A binder for this site on ribosylnicotinamide kinase faces a mixed chemical problem. Aromatic and aliphatic side chains lie among acids, bases and exposed backbone, so covering the oily patches risks burying a polar group without a partner.

Target sequence: MTSICFHGAESTGKTVLIRQLAEEYGCPWVPEYGRTYAEERGTDFSMDDLLAIARGQDEAMQEAAQQAPALLMLDTDPLMTAAWAQMLFGEIPDELLSYPKADHYLLFEPDVPWKGDGTRMFGADDARHRFATIAEDMLVRTKVPFTRVSGGWRDREIQARDAIAARVAGAGEDRVDV

Starting minibinder, 71 residues: MSEEELREVLRGMVERASRLAVGEEARRFFRIVRRIIRRGKLEQLRRLRRLLTRAFMFGEWDEEAFRRLTQ

Predicted starting complex, target first:
């Protein structure tokens, strides 16, 4: 099984792409649990809420992995919850960094297209870029393998396809037929 | 969460969000946000926290809701 985690702050663009690619590859994907959690309970999170989100996300991933799919796509995992903990509280419980990791991460960088459409979310864009830096730090400090995904929609789709194809091909090459 | 606990949470979020901010537009934005944190009532602080949290976690920004907080 090869697992690919879609990581980054741009959940709308990221979620659309993971749905499209999962359908194309015919593989399962695990939705972002934190959004569902927030829609039901609001965004007045305590640290206990973040710990619950991470456990729920990991449980969903473990359940999907038990089906032993050749390819599994994750719309975030507990490393993204760790980024939220850092941003919201300035601390990261060790538990958030200790969950099982995906085989590869796609780091979705904030898109600069807001400048291109003439509309800019003043200050909010800076906050999103700062949060994207924190999200990247979770990948770097845990030493997981990742590929950056950036630019326009077409570029992001191509970059994601290429990275997934390389990981799937590499997984086949690493296996020894008996 | 008490009003003062919520101010402290918001101050921390803004400090972390503004650490790498550059340019006059970003500095102006964070000045406005810090003023809301300093002077806001509990419900205004809850609304600000929701706005910032949604921006950080989901990349969503409700500009109209933000403008209401500055009035």
């Amino acid at each position: 099984m090869t697992s690919i985690c879609f990581h980054g702050a741009e959940s709308t663009g990221k979620t659309v792409l993971i749905r499209q690619l999962a359908e194309e590859y015919g593989c399962p994907w695990v939705p972002e649990y934190g959004r569902t959690y927030a829609e039901e309970r609001g965004t007045d999170f305590s640290m206990d809420d973040l710990l619950a989100i991470a456990r729920g996300q990991d449980e969903a991933m473990q359940e999907a992995a038990q089906q032993a799919p050749a390819l599994l796509m994750l719309d975030t995992d507990p490393l993204m919850t760790a980024a939220w903990a850092q941003m919201l509280f300035g601390e990261i419980p060790d538990e958030l960094l200790s969950y099982p990791k995906a085989d590869h991460y796609l780091l979705f960088e904030p898109d600069v297209p807001w400048k291109g459409d003439g509309t800019r979310m003043f200050g909010a864009d800076d906050a999103r870029h700062r949060f994207a830096t924190i999200a990247e730090d979770m990948l770097v400090r845990t030493k997981v393998p990742f590929t950056r995904v950036s630019g326009g929609w077409r570029d992001r789709e191509i970059q994601a396809r290429d990275a997934i194809a390389a990981r799937v091909a590499g997984a086949g090459e690493d296996r020894v037929d008996v | 969460m008490s009003e003062e606990e919520l101010r402290e949470v918001l101050r921390g979020m803004v400090e972390r969000a503004s650490r790498l901010a550059v340019g006059e537009e970003a500095r102006r934005f964070f000045r406005i946000v810090r003023r809301i944190i300093r002077r806001g009532k509990l419900e205004q602080l809850r609304r600000l926290r929701r706005l910032l949290t949604r921006a950080f976690m989901f990349g969503e920004w409700d500009e109209e809701a933000f403008r209401r907080l500055t009035q």

All structures and binding effects here come from computation, and none has been measured. Each design adds mutations to the baseline, the best binder so far. Mutations are always the binder's, and target residues are identified as such.

## Design 1

Q: Does G59→E make a worse binder than the baseline?

A: Yes, it is predicted to bind worse. The loop glycine only grazes target A9, whereas glutamate hydrogen-bonds to target S11 and reaches R128. These added contacts do not explain the decline, and the baseline stands.

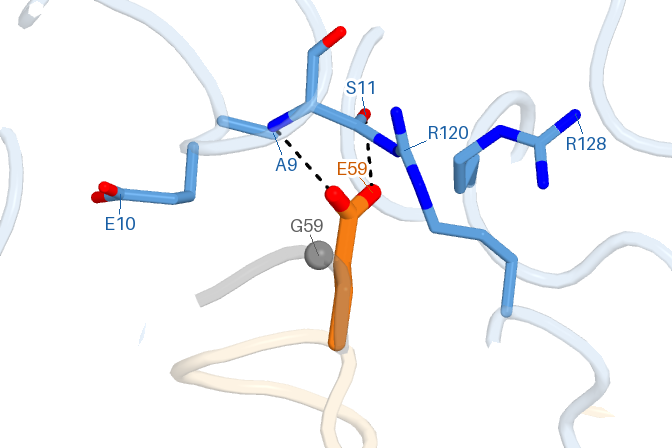
G59→E near target S11 and R128, with the old side chain gray, the new one orange and target residues blue. Each close-up shows one of several predicted models, with close polar atoms joined by dashes; the text goes by what most predictions agree on, which may be fewer bonds.

## Design 2

Q: Is R16→V a gain, a loss or neutral for binding?

A: A large predicted loss. From helix 1, arginine hydrogen-bonds to the target backbone at Q86, M87 and L88. Valine's short hydrocarbon side chain cannot do this, a likely cause, though the mutant cannot be placed reliably on the target.

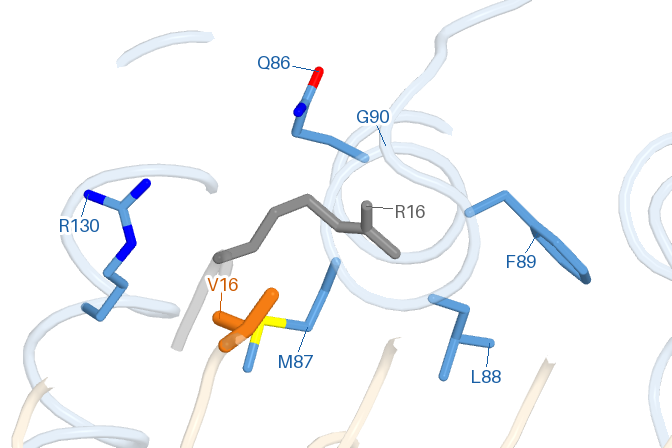
R16→V with target Q86, M87 and L88.

## Design 3

Q: If we introduce R49→K and G59→E, should we expect improvement?

A: Yes, improvement is expected, and both enter the baseline. In helix 3, lysine keeps arginine's hydrogen bond to the target's F45 backbone and adds a salt bridge to D44. Loop residue E59 again bonds to target S11. Since G59→E alone fared worse, lysine appears to make the difference, perhaps through better charge pairing.

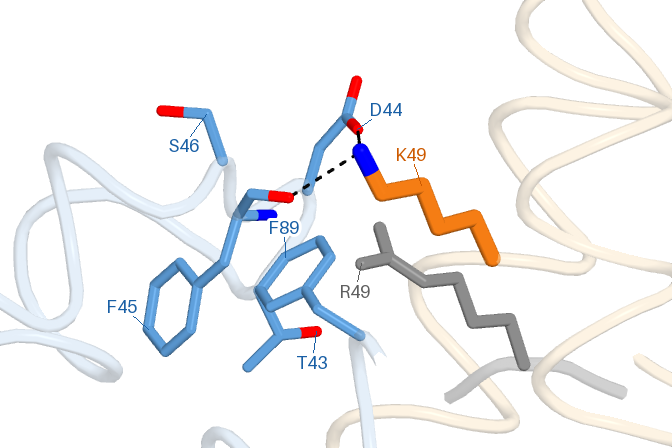
R49→K with target D44 and F45.

## Design 4

Q: Are A17→R and F58→L likely to hurt the interaction?

A: Yes, the prediction is far worse. Previously, A17 in helix 1 brushes target M87, and F58 in helix 3 rests against target G34, R35 and A38. Crowding by arginine or loss of the ring could be responsible, but the new binding arrangement is too uncertain to say.

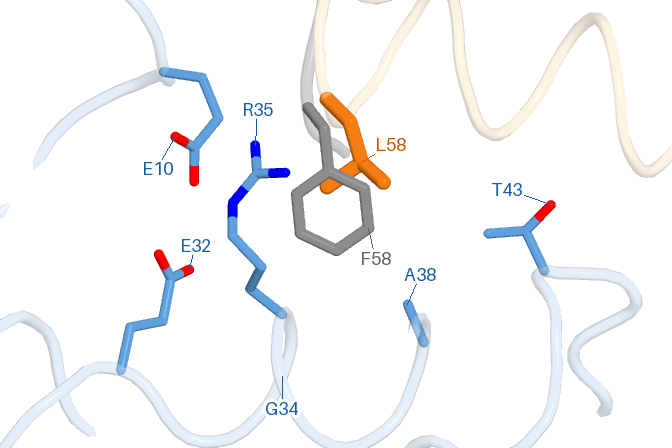
F58→L with target G34, R35 and A38.

## Design 5

Q: Is binding worse after R19→E and V22→K?

A: No, it is predicted to be better, and both are kept. In helix 1, glutamate replaces a positive charge near target R130 with a salt bridge to it. Loop position 22 only skims target D126 before and after. Relieving repulsion is the plausible explanation, although neither mutation is tested alone.

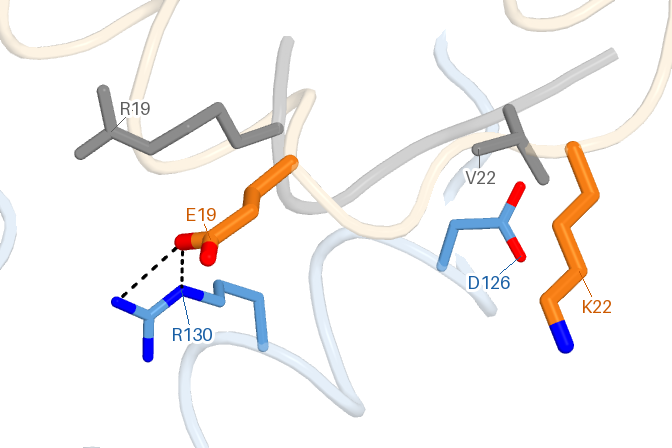
R19→E and V22→K with target D126 and R130.

## Design 6

Q: How should we label T53→I: gain, loss or neutral?

A: A predicted gain, which joins the baseline. This helix 3 position touches target T43, F45 and L88 either way. Isoleucine keeps threonine's branching but trades the hydroxyl for more hydrocarbon, which probably suits that largely oily patch.

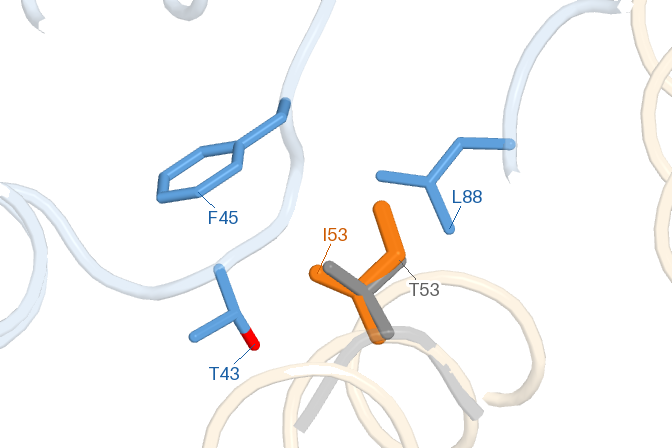
T53→I with target T43, F45 and L88.

## Design 7

Q: Should we expect E25→M with F58→Q to improve the binder?

A: No, expect a steep decline. Position 25 in helix 2 stays against target F122. Glutamine at 58 hydrogen-bonds to target E10 and touches W84, but leaves the ring's partners, target G34, R35, A38, T43 and F45. That vacated surface is the likelier cause.

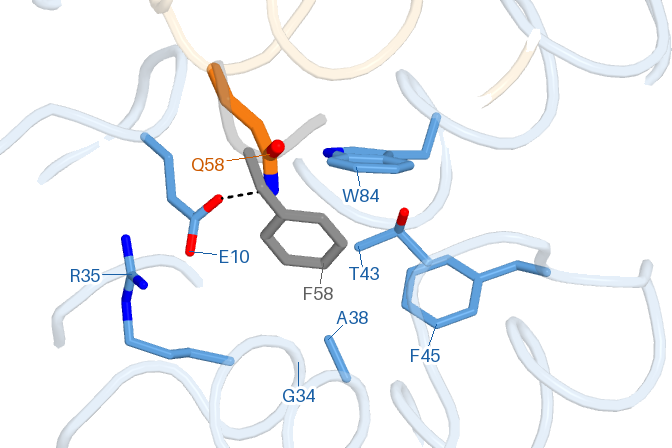
F58→Q with target E10, R35, A38 and W84.

## Design 8

Q: Is W61→L likely to harm binding?

A: Yes, it is predicted to. The loop tryptophan lies against target R120 and M121, while leucine meets F122 instead. A smaller aliphatic group presumably cannot cover what the broad indole does, so W61 stays.

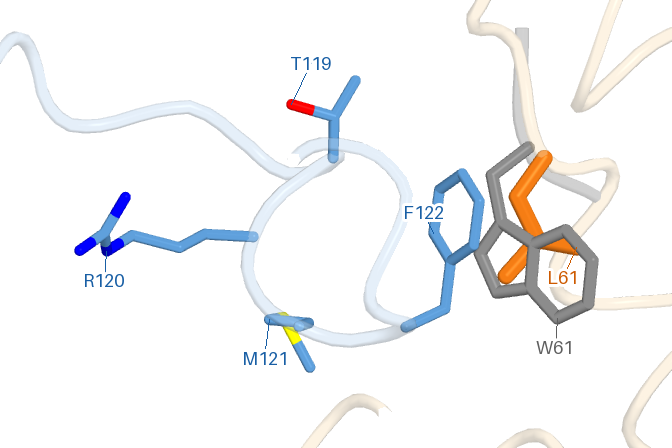
W61→L with target R120, M121 and F122.

## Design 9

Q: Do F58→V and E60→K leave the binder worse than the baseline?

A: Yes, far worse in the prediction. Valine gives up the ring's contacts and reaches only target W84. In the adjoining loop, lysine forfeits glutamate's salt bridge to target R35 and finds no lasting partner. The binder also shifts on the target, and either mutation could be responsible.

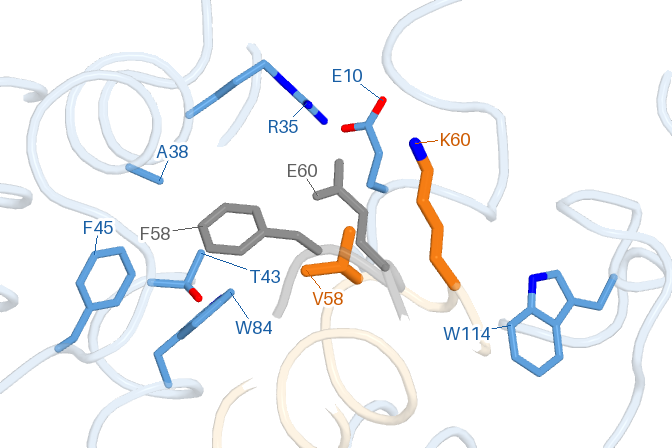
F58→V and E60→K with target R35 and W84.

## Design 10

Q: Do R50→A and F56→L count as a gain, a loss or neutral?

A: A predicted gain, and both helix 3 mutations carry forward. Alanine retains the backbone hydrogen bond to target T43, which needs no long side chain. F56 presses against target W84, M121 and A127, whereas leucine touches them only lightly. Less bulk may ease the fit, but the contacts offer no clear explanation.

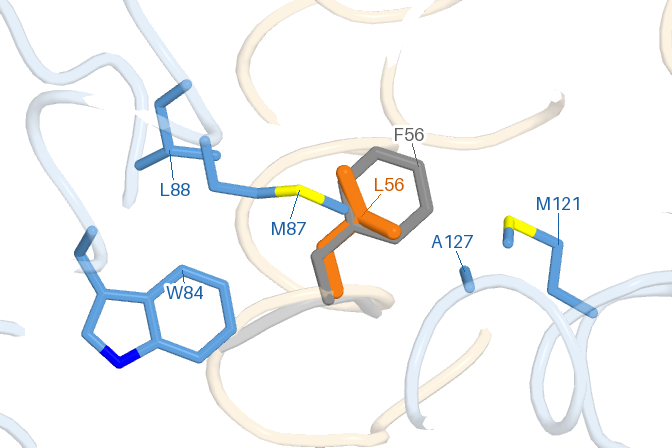
F56→L with target W84, M121 and A127.

## Design 11

Q: If we introduce F58→E, should the binder improve?

A: No, a large decline is expected. Glutamate makes only glancing contact with target R35 and A38, and the binder's neighbouring E60 loses its salt bridge to R35. This single mutation suggests that broad nonpolar contact matters more here than a charge opposite to the arginine's.

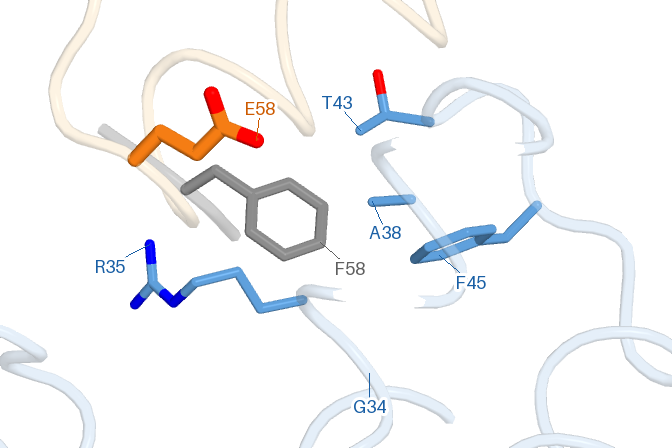
F58→E with target G34, R35, A38 and T43.

## Design 12

Q: Would A55→V together with M57→I hurt the interaction?

A: Yes, a weaker interaction is predicted. Position 55 remains against target M121. At 57, isoleucine keeps target W84 and L88 but exchanges F45 for F131. Both mutations add branching close to the backbone of helix 3, which may fit less well than small alanine and flexible methionine.

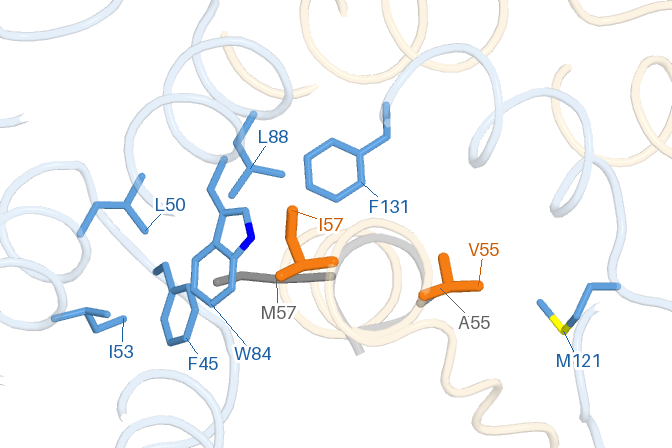
A55→V and M57→I with target F45, W84, L88, M121 and F131.

## Design 13

Q: Is the binder worse with R16→K and F58→I?

A: Yes, it is predicted to be far worse. Lysine keeps the charge but loses arginine's hydrogen bonds to the target backbone, and isoleucine only grazes the surface F58 covers. The binder's E19 also loses its bridge to target R130. Shape seems to matter, though the two effects cannot be separated.

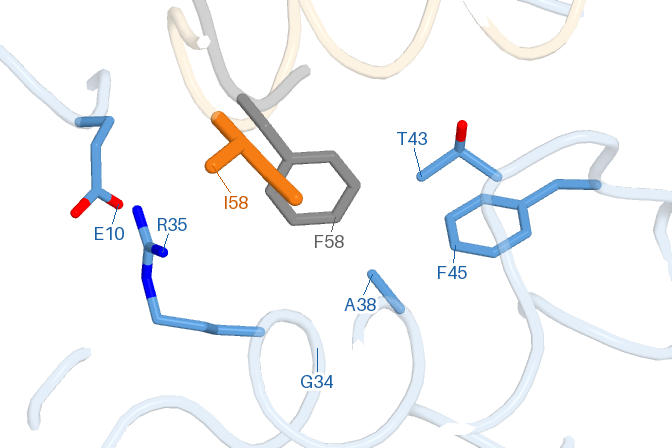
F58→I with target R35, A38 and T43.

## Design 14

Q: Gain, loss or neutral: which describes K22→Y with E59→Y?

A: Loss, and a large one by prediction. Position 22 loses the backbone hydrogen bond it now makes to target D126. Tyrosine at 59 stays near target W114 and R128, but lacks glutamate's hydrogen bonds to S11 and W114 and its salt bridge to R128. Bulk apparently substitutes poorly for these polar links.

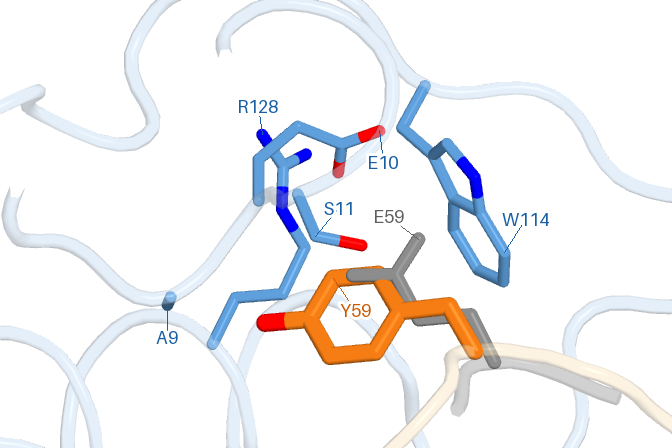
E59→Y with target S11, W114 and R128.

## Design 15

Q: Can we expect improvement from F58→L and E59→N?

A: No, expect a decline. Of the ring's partners, leucine retains only target R35. Asparagine still hydrogen-bonds to target S11 but, being neutral, cannot form the salt bridge to R128. Either loss could contribute.

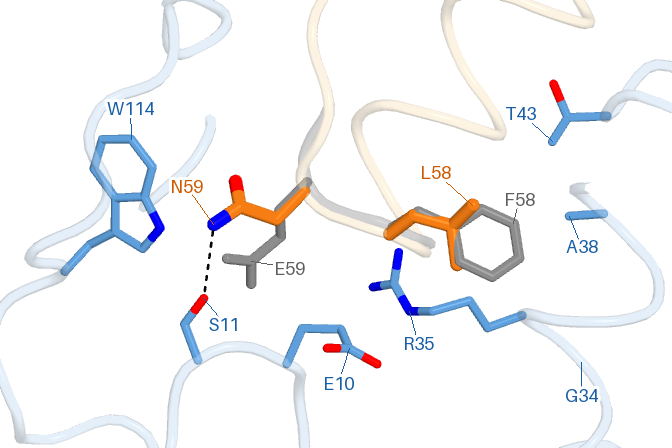
F58→L and E59→N with target S11, R35 and R128.

## Design 16

Q: Are E19→R and A50→R likely to impair binding?

A: Yes, these returns to the starting residues are predicted to hurt. R19 again sets a positive charge beside target R130 in place of a salt bridge. R50 adds contact with target T43 and keeps the backbone hydrogen bond. Repulsion is the readier explanation, though it is not isolated.

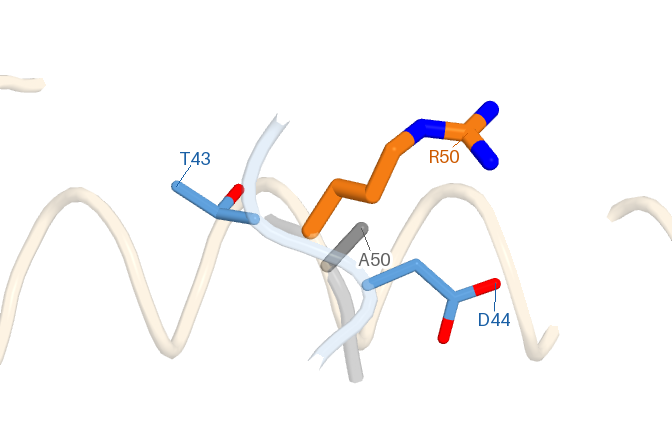
A50→R with target T43 and D44.

## Design 17

Q: Does the binder do worse after A17→S?

A: Yes, predicted binding is worse. Both residues lightly touch target M87 and A127, and serine also brushes D126. Its hydroxyl gains no hydrogen bond to the target, so it may pay for shedding water without compensation. The binder's F58 also loses its backbone bond to target R35.

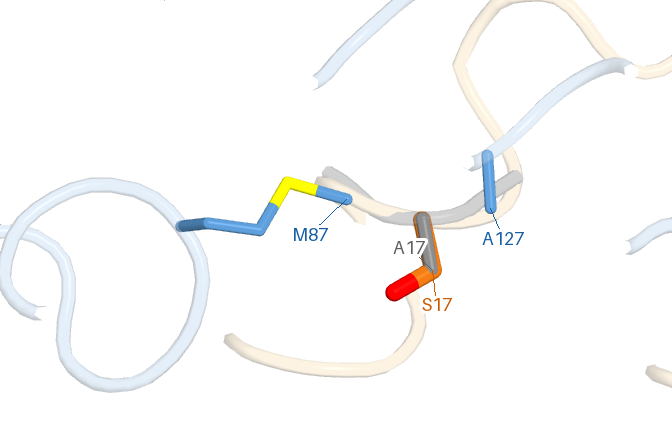
A17→S with target M87 and A127.

## Design 18

Q: Is V9→Y with A50→N a gain, a loss or neutral?

A: A predicted loss. In helix 1, tyrosine keeps valine's contact with target F89 and hydrogen-bonds to the L88 backbone. Asparagine bonds to target T43 and the D44 backbone. The binder's I53, however, loses contact with target L88, so the new bonds may come at the expense of nonpolar fit.

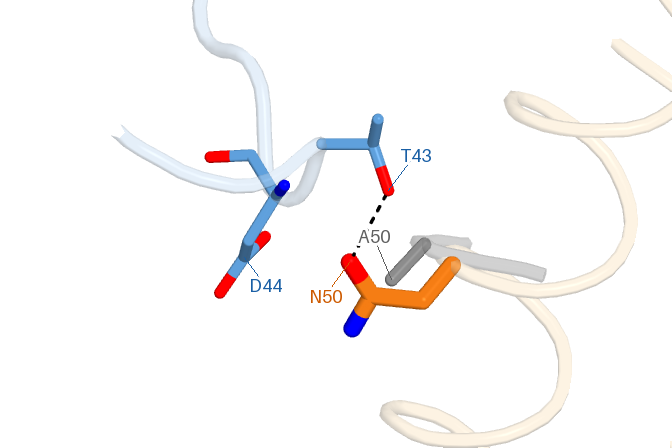
A50→N with target T43 and D44.

## What the target wants

The best binder is design 10, which carries R19→E, V22→K, R49→K, R50→A, T53→I, F56→L and G59→E. It is predicted to bind far better than the start, with a confidently modelled interface.

Final sequence: MSEEELREVLRGMVERASELAKGEEARRFFRIVRRIIRRGKLEQLRRLKALLIRALMFEEWDEEAFRRLTQ

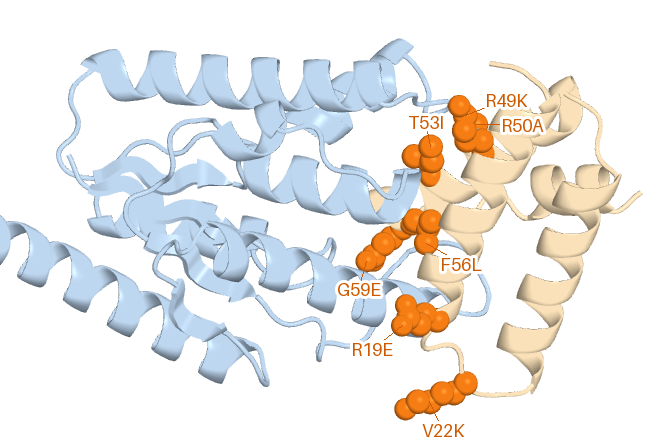
The final complex, with the target pale blue, the binder pale orange and side chains that differ from the start as orange spheres.

The predictions favor a nonpolar centre on the binder: I53 and M57 against target F45 and L88, F58 across target G34, R35 and A38, and W61 against target R120 and M121. They also favor arginine at 16, whose guanidinium can offer several hydrogen bonds to the target backbone at Q86 to L88.

Around these, they favor complementary charges: binder E19 with target R130, K49 with target D44, and E60 with target R35. Binder E59 pairs with target R128, although it improves the prediction only in company with K49. Much of this evidence comes from paired mutations, so individual contributions remain uncertain.

The predictions argue against replacing R16, shrinking the aromatic side chains at 58 or 61, putting an acid at 58, or placing a positive charge beside target R130. Alanine appears best left at 17, and extra hydrogen bonds alone are no assurance of better predicted binding.